Client: The target is a TonB C-terminal domain-containing protein from Gammaproteobacteria: MAALESGYIAALHAELEKYKQYPRGREASLQRPEGNVVVWLLIDRGGRVLDSGIEKKATNMLLNKAAQTSLRRIEQVRPFPDAVFEGRDKYRFIATLVYNIEN

The starting antibody Fv, numbered sequentially along each chain, is: VH: EVQLVESGAEVKKPGSSVKVSCKASGDIFDRDRFSWVRQAPGQGLEWMGGIRPSVDYTNYAQKFQGRVTITADESTSTAYMELSSLRSEDTAVYYCAREAYLTDEDGNDILGPEVWGQGTTVTVSS VL: QSALTQPASVSGSLGQSVTISCTGSSSDVGDLDDVSWYQQHPGKAPNLMIYDTIRPSGVSNRFSGSKSGNTASLTISGLQAEDEADYYCSSYGSNIGFVFGGGTKLTVL

Predicted complex (target, then binder):
């Protein structure tokens, strides 16, 4: 149970990393923002992303926009097992997008 | 160019139901959402709920939970809103709106109602 | 009432500029991001004027949006008679869905 849930959550973070993009444009180049955006995803048992959004905003708006853009591109993730996440047909997951740049 | 055309005006008795349709002139995009927004006479705009047709997912404003049903038919590019147990305070103009992602110069996707239907007047009277 | 607060009315003379404010009044909305502005003439559907900081194609450059902290503003420069309308701000609240401000009636003197 706990191992399967932890494994799924790790896979979900790996999916999010495939879609994560650092903010682009003139303001992002000038400000070089870093921070965390906490997001939520409503995912059905078959792995369809039904809805998503920001749970806790970063202080820099450019990161929040980048996170929203990435979230909207995610339509399908891997299914979750029948016996986990309280056996629900859909579940609301929380994840953290970490934005860093190398110096 | 996309247009949203709603069904005609309705006069209803209290306790009945109404179903309003909203036909898009173009394809429904997989990621687009249709919303229903109403406006009572002399009042502001009130979001009722929306549907994302590609995944058949709906969410409703808390005020309307239990009375409203929103559906869509992707093959006809048509969304529907049904409001049950009508009361006189449900007299309003009912708009459908297509929420779509607009991409800014920097590549950010921003969600908002981009296109509105002409509105459907629903009058609830005895 | 609404999680977004707008003044009930504003006015300005032809050729002047006016600013309409929109302030978040609930923790559910937080700092205002991605605020949109709609214009509505009597008997007509609302029309999108500003999408966060973006002016959609076909909207006059007399319209601009800005934001600072918990307040977004719509500025209309070079007022014309046809600008007389109701204006609504909107935002997406993560816990409550879309919300609209109460609307602002603009009168052009």

Consultant: All the structures and outcomes here are computed predictions, and none has been checked by experiment.

Client: Does the VH G107L + VL S94M variant bind less or more avidly than the start?

Consultant: Far less avidly, by prediction. VH G107 only grazes target R24, T69 and R73, as VL S94 does target W40 and I54. The variant cannot be placed reliably, perhaps because one site lacks room for bulk. The start remains the baseline.

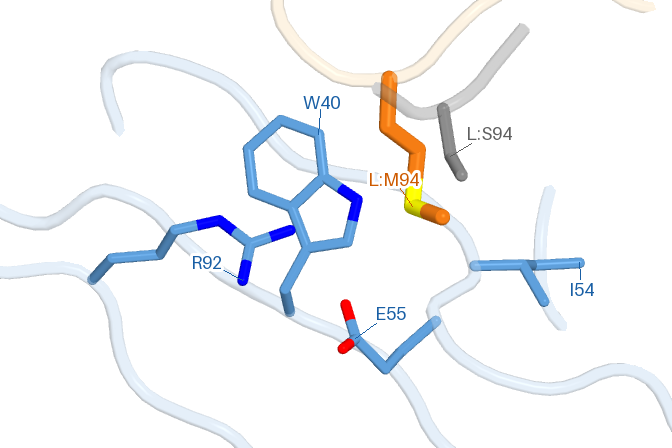
VL S94M near target W40 and I54, with the old side chain gray, the new one orange and target residues blue. Throughout, dashed lines are the polar contacts of just the one model drawn; the text follows the consensus of the predictions, so the two can differ.

Client: Is VL L32G + VL Y51L bad news for binding?

Consultant: No, predicted binding improves, and this becomes the baseline. Neither old residue holds a steady contact, and of the new pair only VL G32 brushes target M61 and N64. Elsewhere, VL D34 gains a salt bridge to target K65, and the VH CDR3 loop trades two packing contacts for backbone hydrogen bonds to target R72 and R73. Glycine may let the loops settle differently.

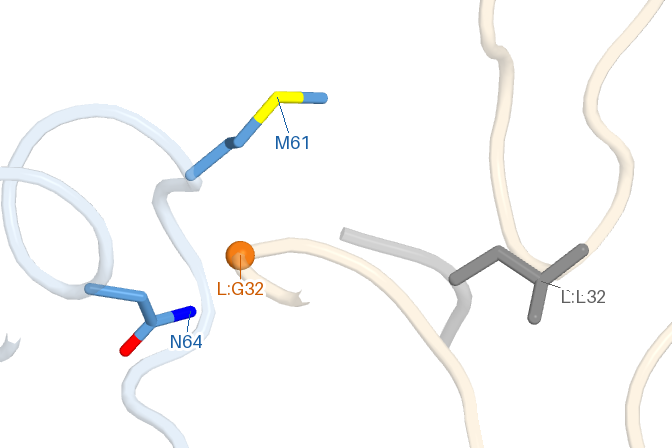
VL L32G near target M61 and N64.

Client: Should VH Y57Q + VL D33G be avoided?

Consultant: Yes, modelled binding drops sharply. In the baseline, VH Y57 lies against target L42, L50 and D51, while VL D33 pairs with target K57. Removing both the ring and the charge leaves no trustworthy pose, and either could be responsible.

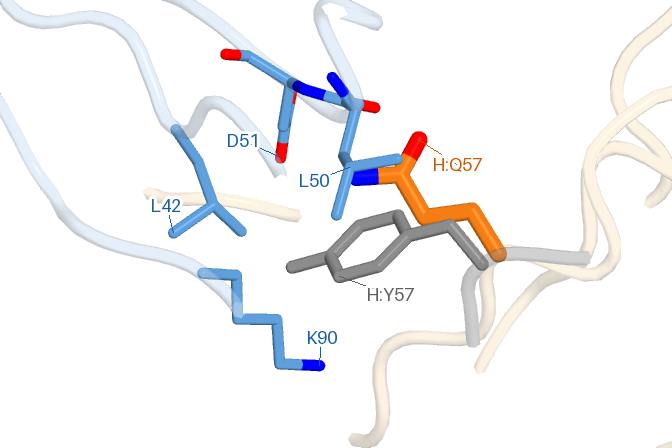
VH Y57Q overlaid on the earlier pose, near target L42, L50 and D51.

Client: Is binding worse or better with VH N108Q + VL N95W?

Consultant: Much worse, as predicted. The antibody shifts, and VH Q108 hydrogen-bonds to the target R24 backbone instead of resting on target K65. VL N95's hydrogen bond to target R92 disappears, and the tryptophan finds no lasting partner.

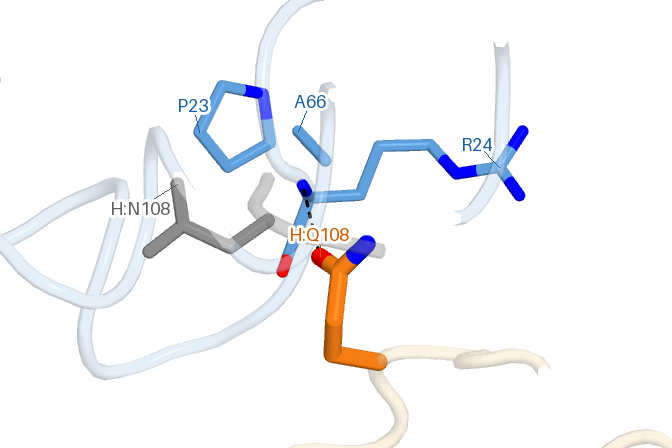
VH N108Q near target P23, R24 and A66.

Client: Does VL D31L + VL D33M bind less or more avidly than the baseline?

Consultant: More avidly in the predictions, so both edits stay. VL residue 31 moves its packing from target M61 to K57, and its backbone hydrogen bond from target K57 to N64. VL M33 also leans on target K57, replacing a salt bridge, and VH Y57 gains a hydrogen bond to target D51. Nonpolar side chains plausibly suit the lysine's hydrocarbon stem.

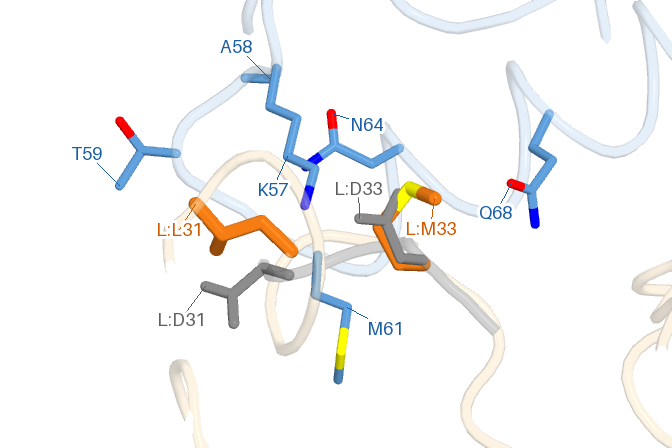
VL D31L + VL D33M near target K57, M61 and N64.

Client: Is VH V55Y + VL G30E bad news?

Consultant: Neither good nor bad for predicted binding, so the baseline stands. VH Y55 covers target R48 and L50 as valine does, and VL residue 30 just brushes target K57 instead of M61. VH R52 loses its hydrogen bonds to the target V49 and L50 backbone, without evident net cost.

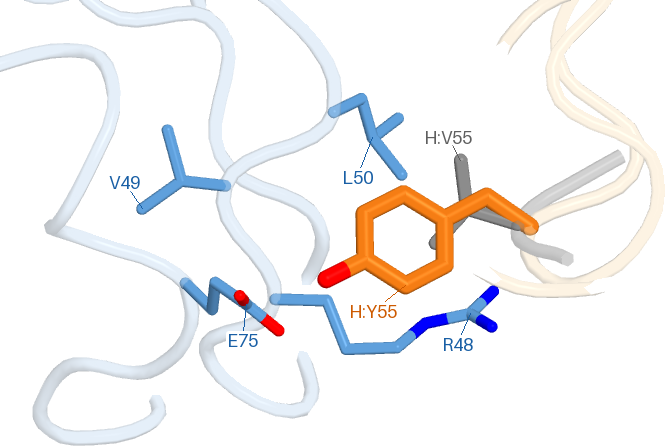
VH V55Y near target R48, V49 and L50.

Client: Should VL G30M + VL D52N be avoided?

Consultant: Yes, expected binding falls steeply. VL D52 forms a salt bridge with target K65, which the uncharged asparagine hardly reaches. VL M30 loses the glycine's faint touch on target M61. The missing charge seems the likelier cause, though this round cannot separate them.

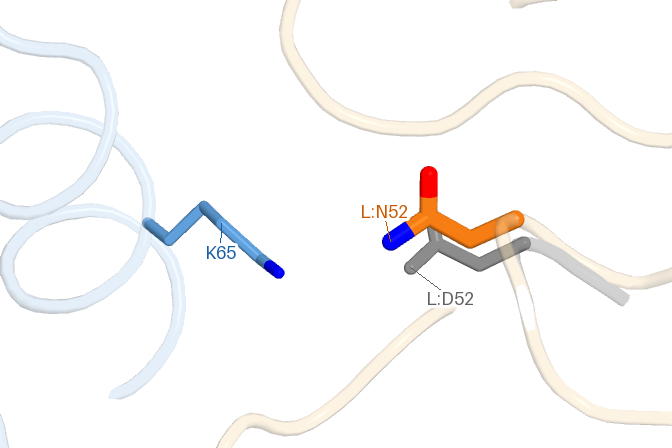
VL D52N near target K65.

Client: Is binding worse or better with VH V55H + VL L31N?

Consultant: Worse, by prediction. VH H55 keeps target L50 and hydrogen-bonds to the V49 backbone, but stops packing against target R48. VH R52 swaps its bonds to the target backbone for a salt bridge with target E75. VL N31 retains the leucine's contacts, so suspicion falls on the histidine.

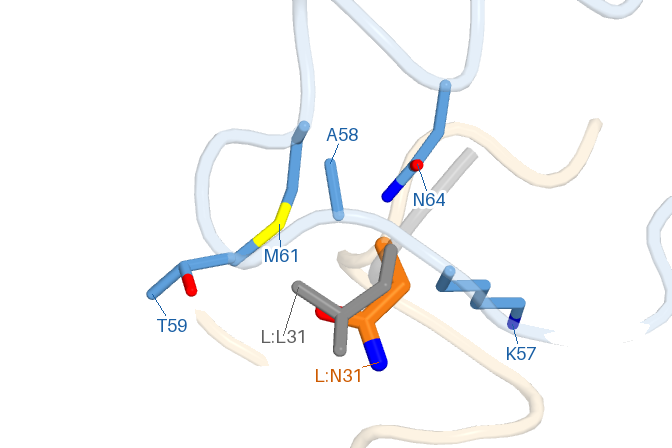
VL L31N near target K57 and N64.

Client: Does VH S54K + VL M33D bind less or more avidly?

Consultant: More avidly, as modelled, making it the new baseline. VL D33 restores the salt bridge to target K57 in place of the methionine's packing, while VH residue 54 only skims target R48 before and after. That suggests the charge helps, and that the earlier gain owes more to VL D31L.

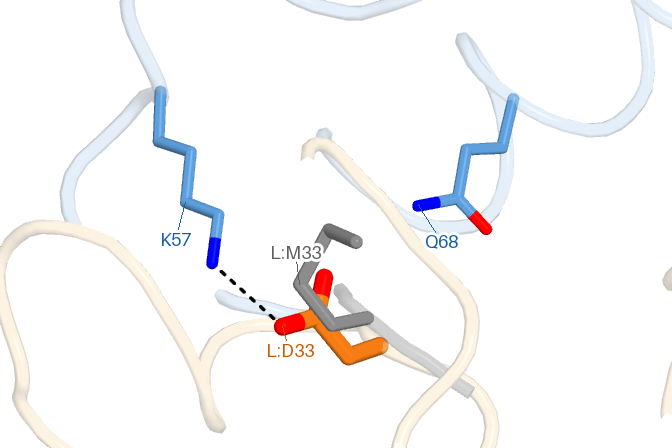
VL M33D near target K57 and Q68.

Client: Is VH T103E + VL G32L bad news?

Consultant: Yes, very bad for predicted binding. VH E103 turns a marginal contact with target R73 into a salt bridge. However, VL L32 loses the glycine's light touch on target M61 and K65, VL L31 its bond to target N64, and VL D34 its bridge to target K65. Together with the second round, this suggests leucine at VL 32 disturbs its neighbours.

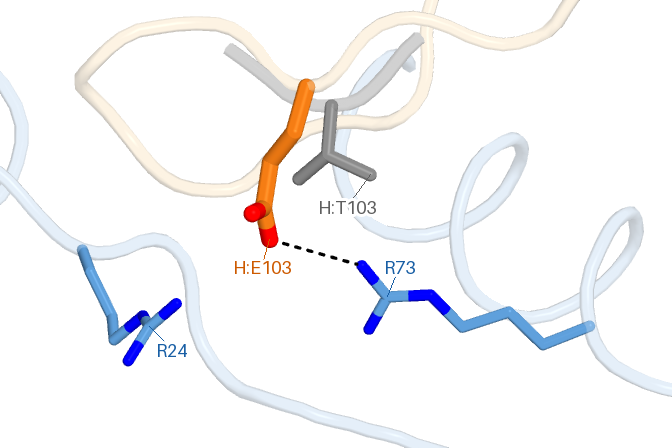
VH T103E near target R24 and R73.

Client: Should VL L31N + VL Y92S be avoided?

Consultant: Not necessarily; it is predicted to be about neutral, and is not kept. VL N31 preserves the contacts with target K57 and N64, adding a hydrogen bond to the latter. VL residue 92 scarcely meets target R72 either way. Leucine therefore seems replaceable at VL 31.

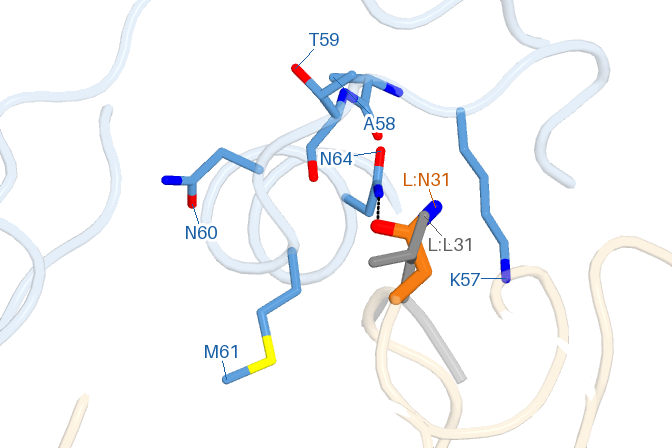
VL L31N near target K57, T59 and N64.

Client: Is binding worse or better with VH D109R + VL D33G?

Consultant: Worse, as computed. VH residue 109 loses its salt bridge to target R73, and VL residue 33 its bridge to target K57. VH R109 keeps the backbone bonds to target T69 and R72, but brings positive charge beside arginines. New backbone bonds to target K57 apparently fail to compensate.

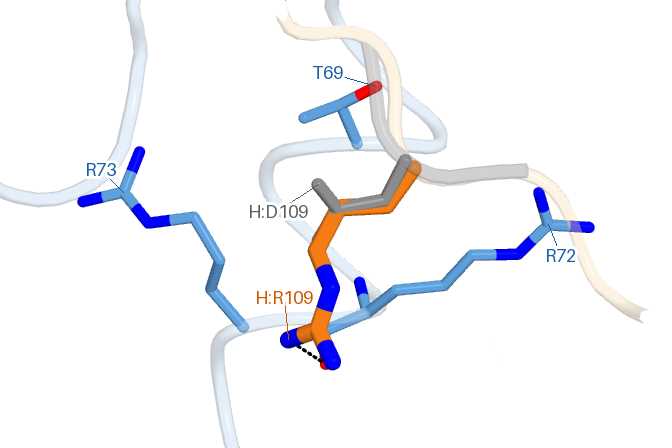
VH D109R near target T69, R72 and R73.

Client: Does VH R52S + VL D33N bind less or more avidly?

Consultant: Far less avidly, by prediction, with no dependable pose. The edits remove the arginine bonding to the target V49 and L50 backbone and the charge facing target K57. Earlier rounds lose each interaction without a net drop, so contacts alone don't explain the severity.

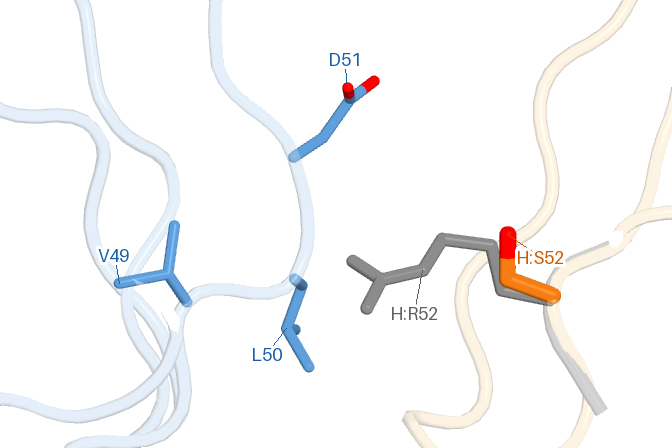
VH R52S overlaid on the earlier pose, near target V49, L50 and D51.

Client: Is VH V55Y + VL G93D bad news?

Consultant: No, it is good news for expected binding, and both edits join the baseline. VH Y55 again keeps the valine's contacts with target R48 and L50. VL residue 93 has no stable contact before or after, but VL N95 gains a hydrogen bond to the target I54 backbone. Since the earlier tyrosine pairing is neutral, VL D93 may help by shaping its loop.

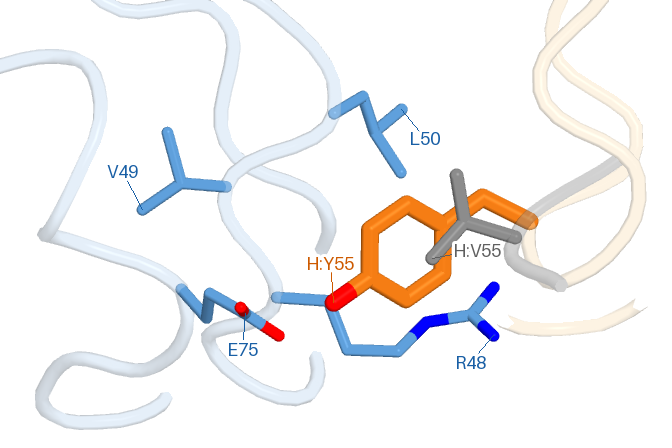
VH V55Y near target R48, L50 and E75.

Client: Should VH I28T + VH D109T be avoided?

Consultant: Not necessarily; modelled binding is about level, and the baseline holds. VH residue 28 has no steady contact in either form. VH T109 keeps the backbone bonds to target T69 and R72 but loses packing on T69 and the R73 salt bridge, so that bridge looks dispensable.

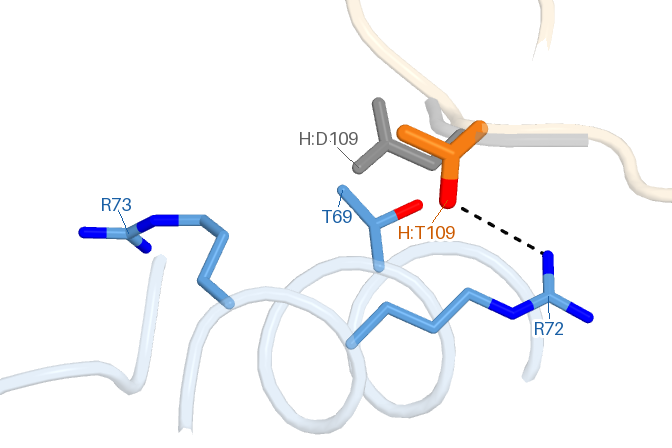
VH D109T near target T69, R72 and R73.

Client: Is binding worse or better with VH K54F + VH D106E?

Consultant: Neither; the prediction is roughly unchanged, so these are left out. VH F54 turns a glancing contact with target R48 into a backbone hydrogen bond. VH E106 gives up the aspartate's packing and backbone bond with target R24, and VL G32 loses a backbone bond to target K65. Gain and losses may cancel.

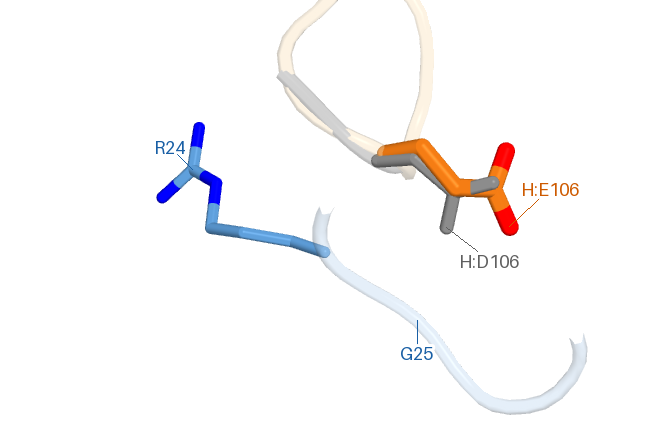
VH D106E near target R24 and G25.

Client: Which design comes out best?

Consultant: The one carrying VH S54K + VH V55Y + VL D31L + VL L32G + VL Y51L + VL G93D. It is predicted to bind far better than the start, with a confidently modelled interface: VH: EVQLVESGAEVKKPGSSVKVSCKASGDIFDRDRFSWVRQAPGQGLEWMGGIRPKYDYTNYAQKFQGRVTITADESTSTAYMELSSLRSEDTAVYYCAREAYLTDEDGNDILGPEVWGQGTTVTVSS VL: QSALTQPASVSGSLGQSVTISCTGSSSDVGLGDDVSWYQQHPGKAPNLMILDTIRPSGVSNRFSGSKSGNTASLTISGLQAEDEADYYCSSYDSNIGFVFGGGTKLTVL

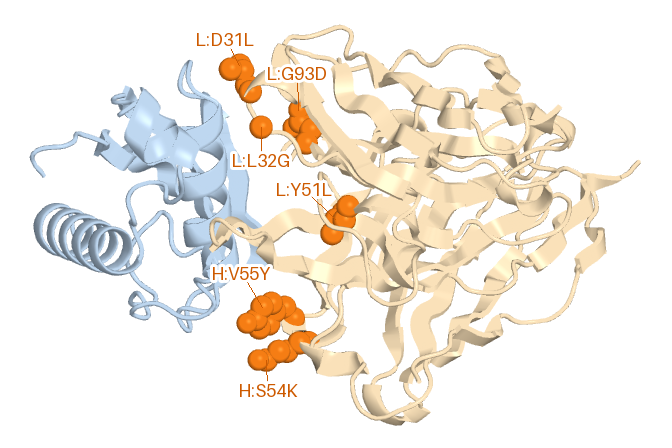
The final complex, with the target pale blue, the binder pale orange and side chains that differ from the start as orange spheres.

Client: What does this target want from a binder?

Consultant: Every round pairs two edits, so single-residue preferences are inferred. The predictions favor aspartates facing its basic residues: VL D28 and D33 at target K57, VL D34 at target K65 and R72, and VL D52 at target K65. They favor tyrosine at VH 57 over target L42 and L50, and tyrosine or valine at VH 55 against target R48 and L50.

They also favor leucine or asparagine at VL 31, glycine at VL 32, and VL N95 hydrogen-bonding to target W40 and I54. VH D106, G107 and D109 hold target R24, T69, R72 and R73 largely through their backbone.

They argue against bulk at VH 107, VL 32, VL 94 or VL 95, positive charge at VH 109, neutralizing VL D52, and shrinking VH R52. A new salt bridge is no guarantee of better predicted binding when existing contacts are lost.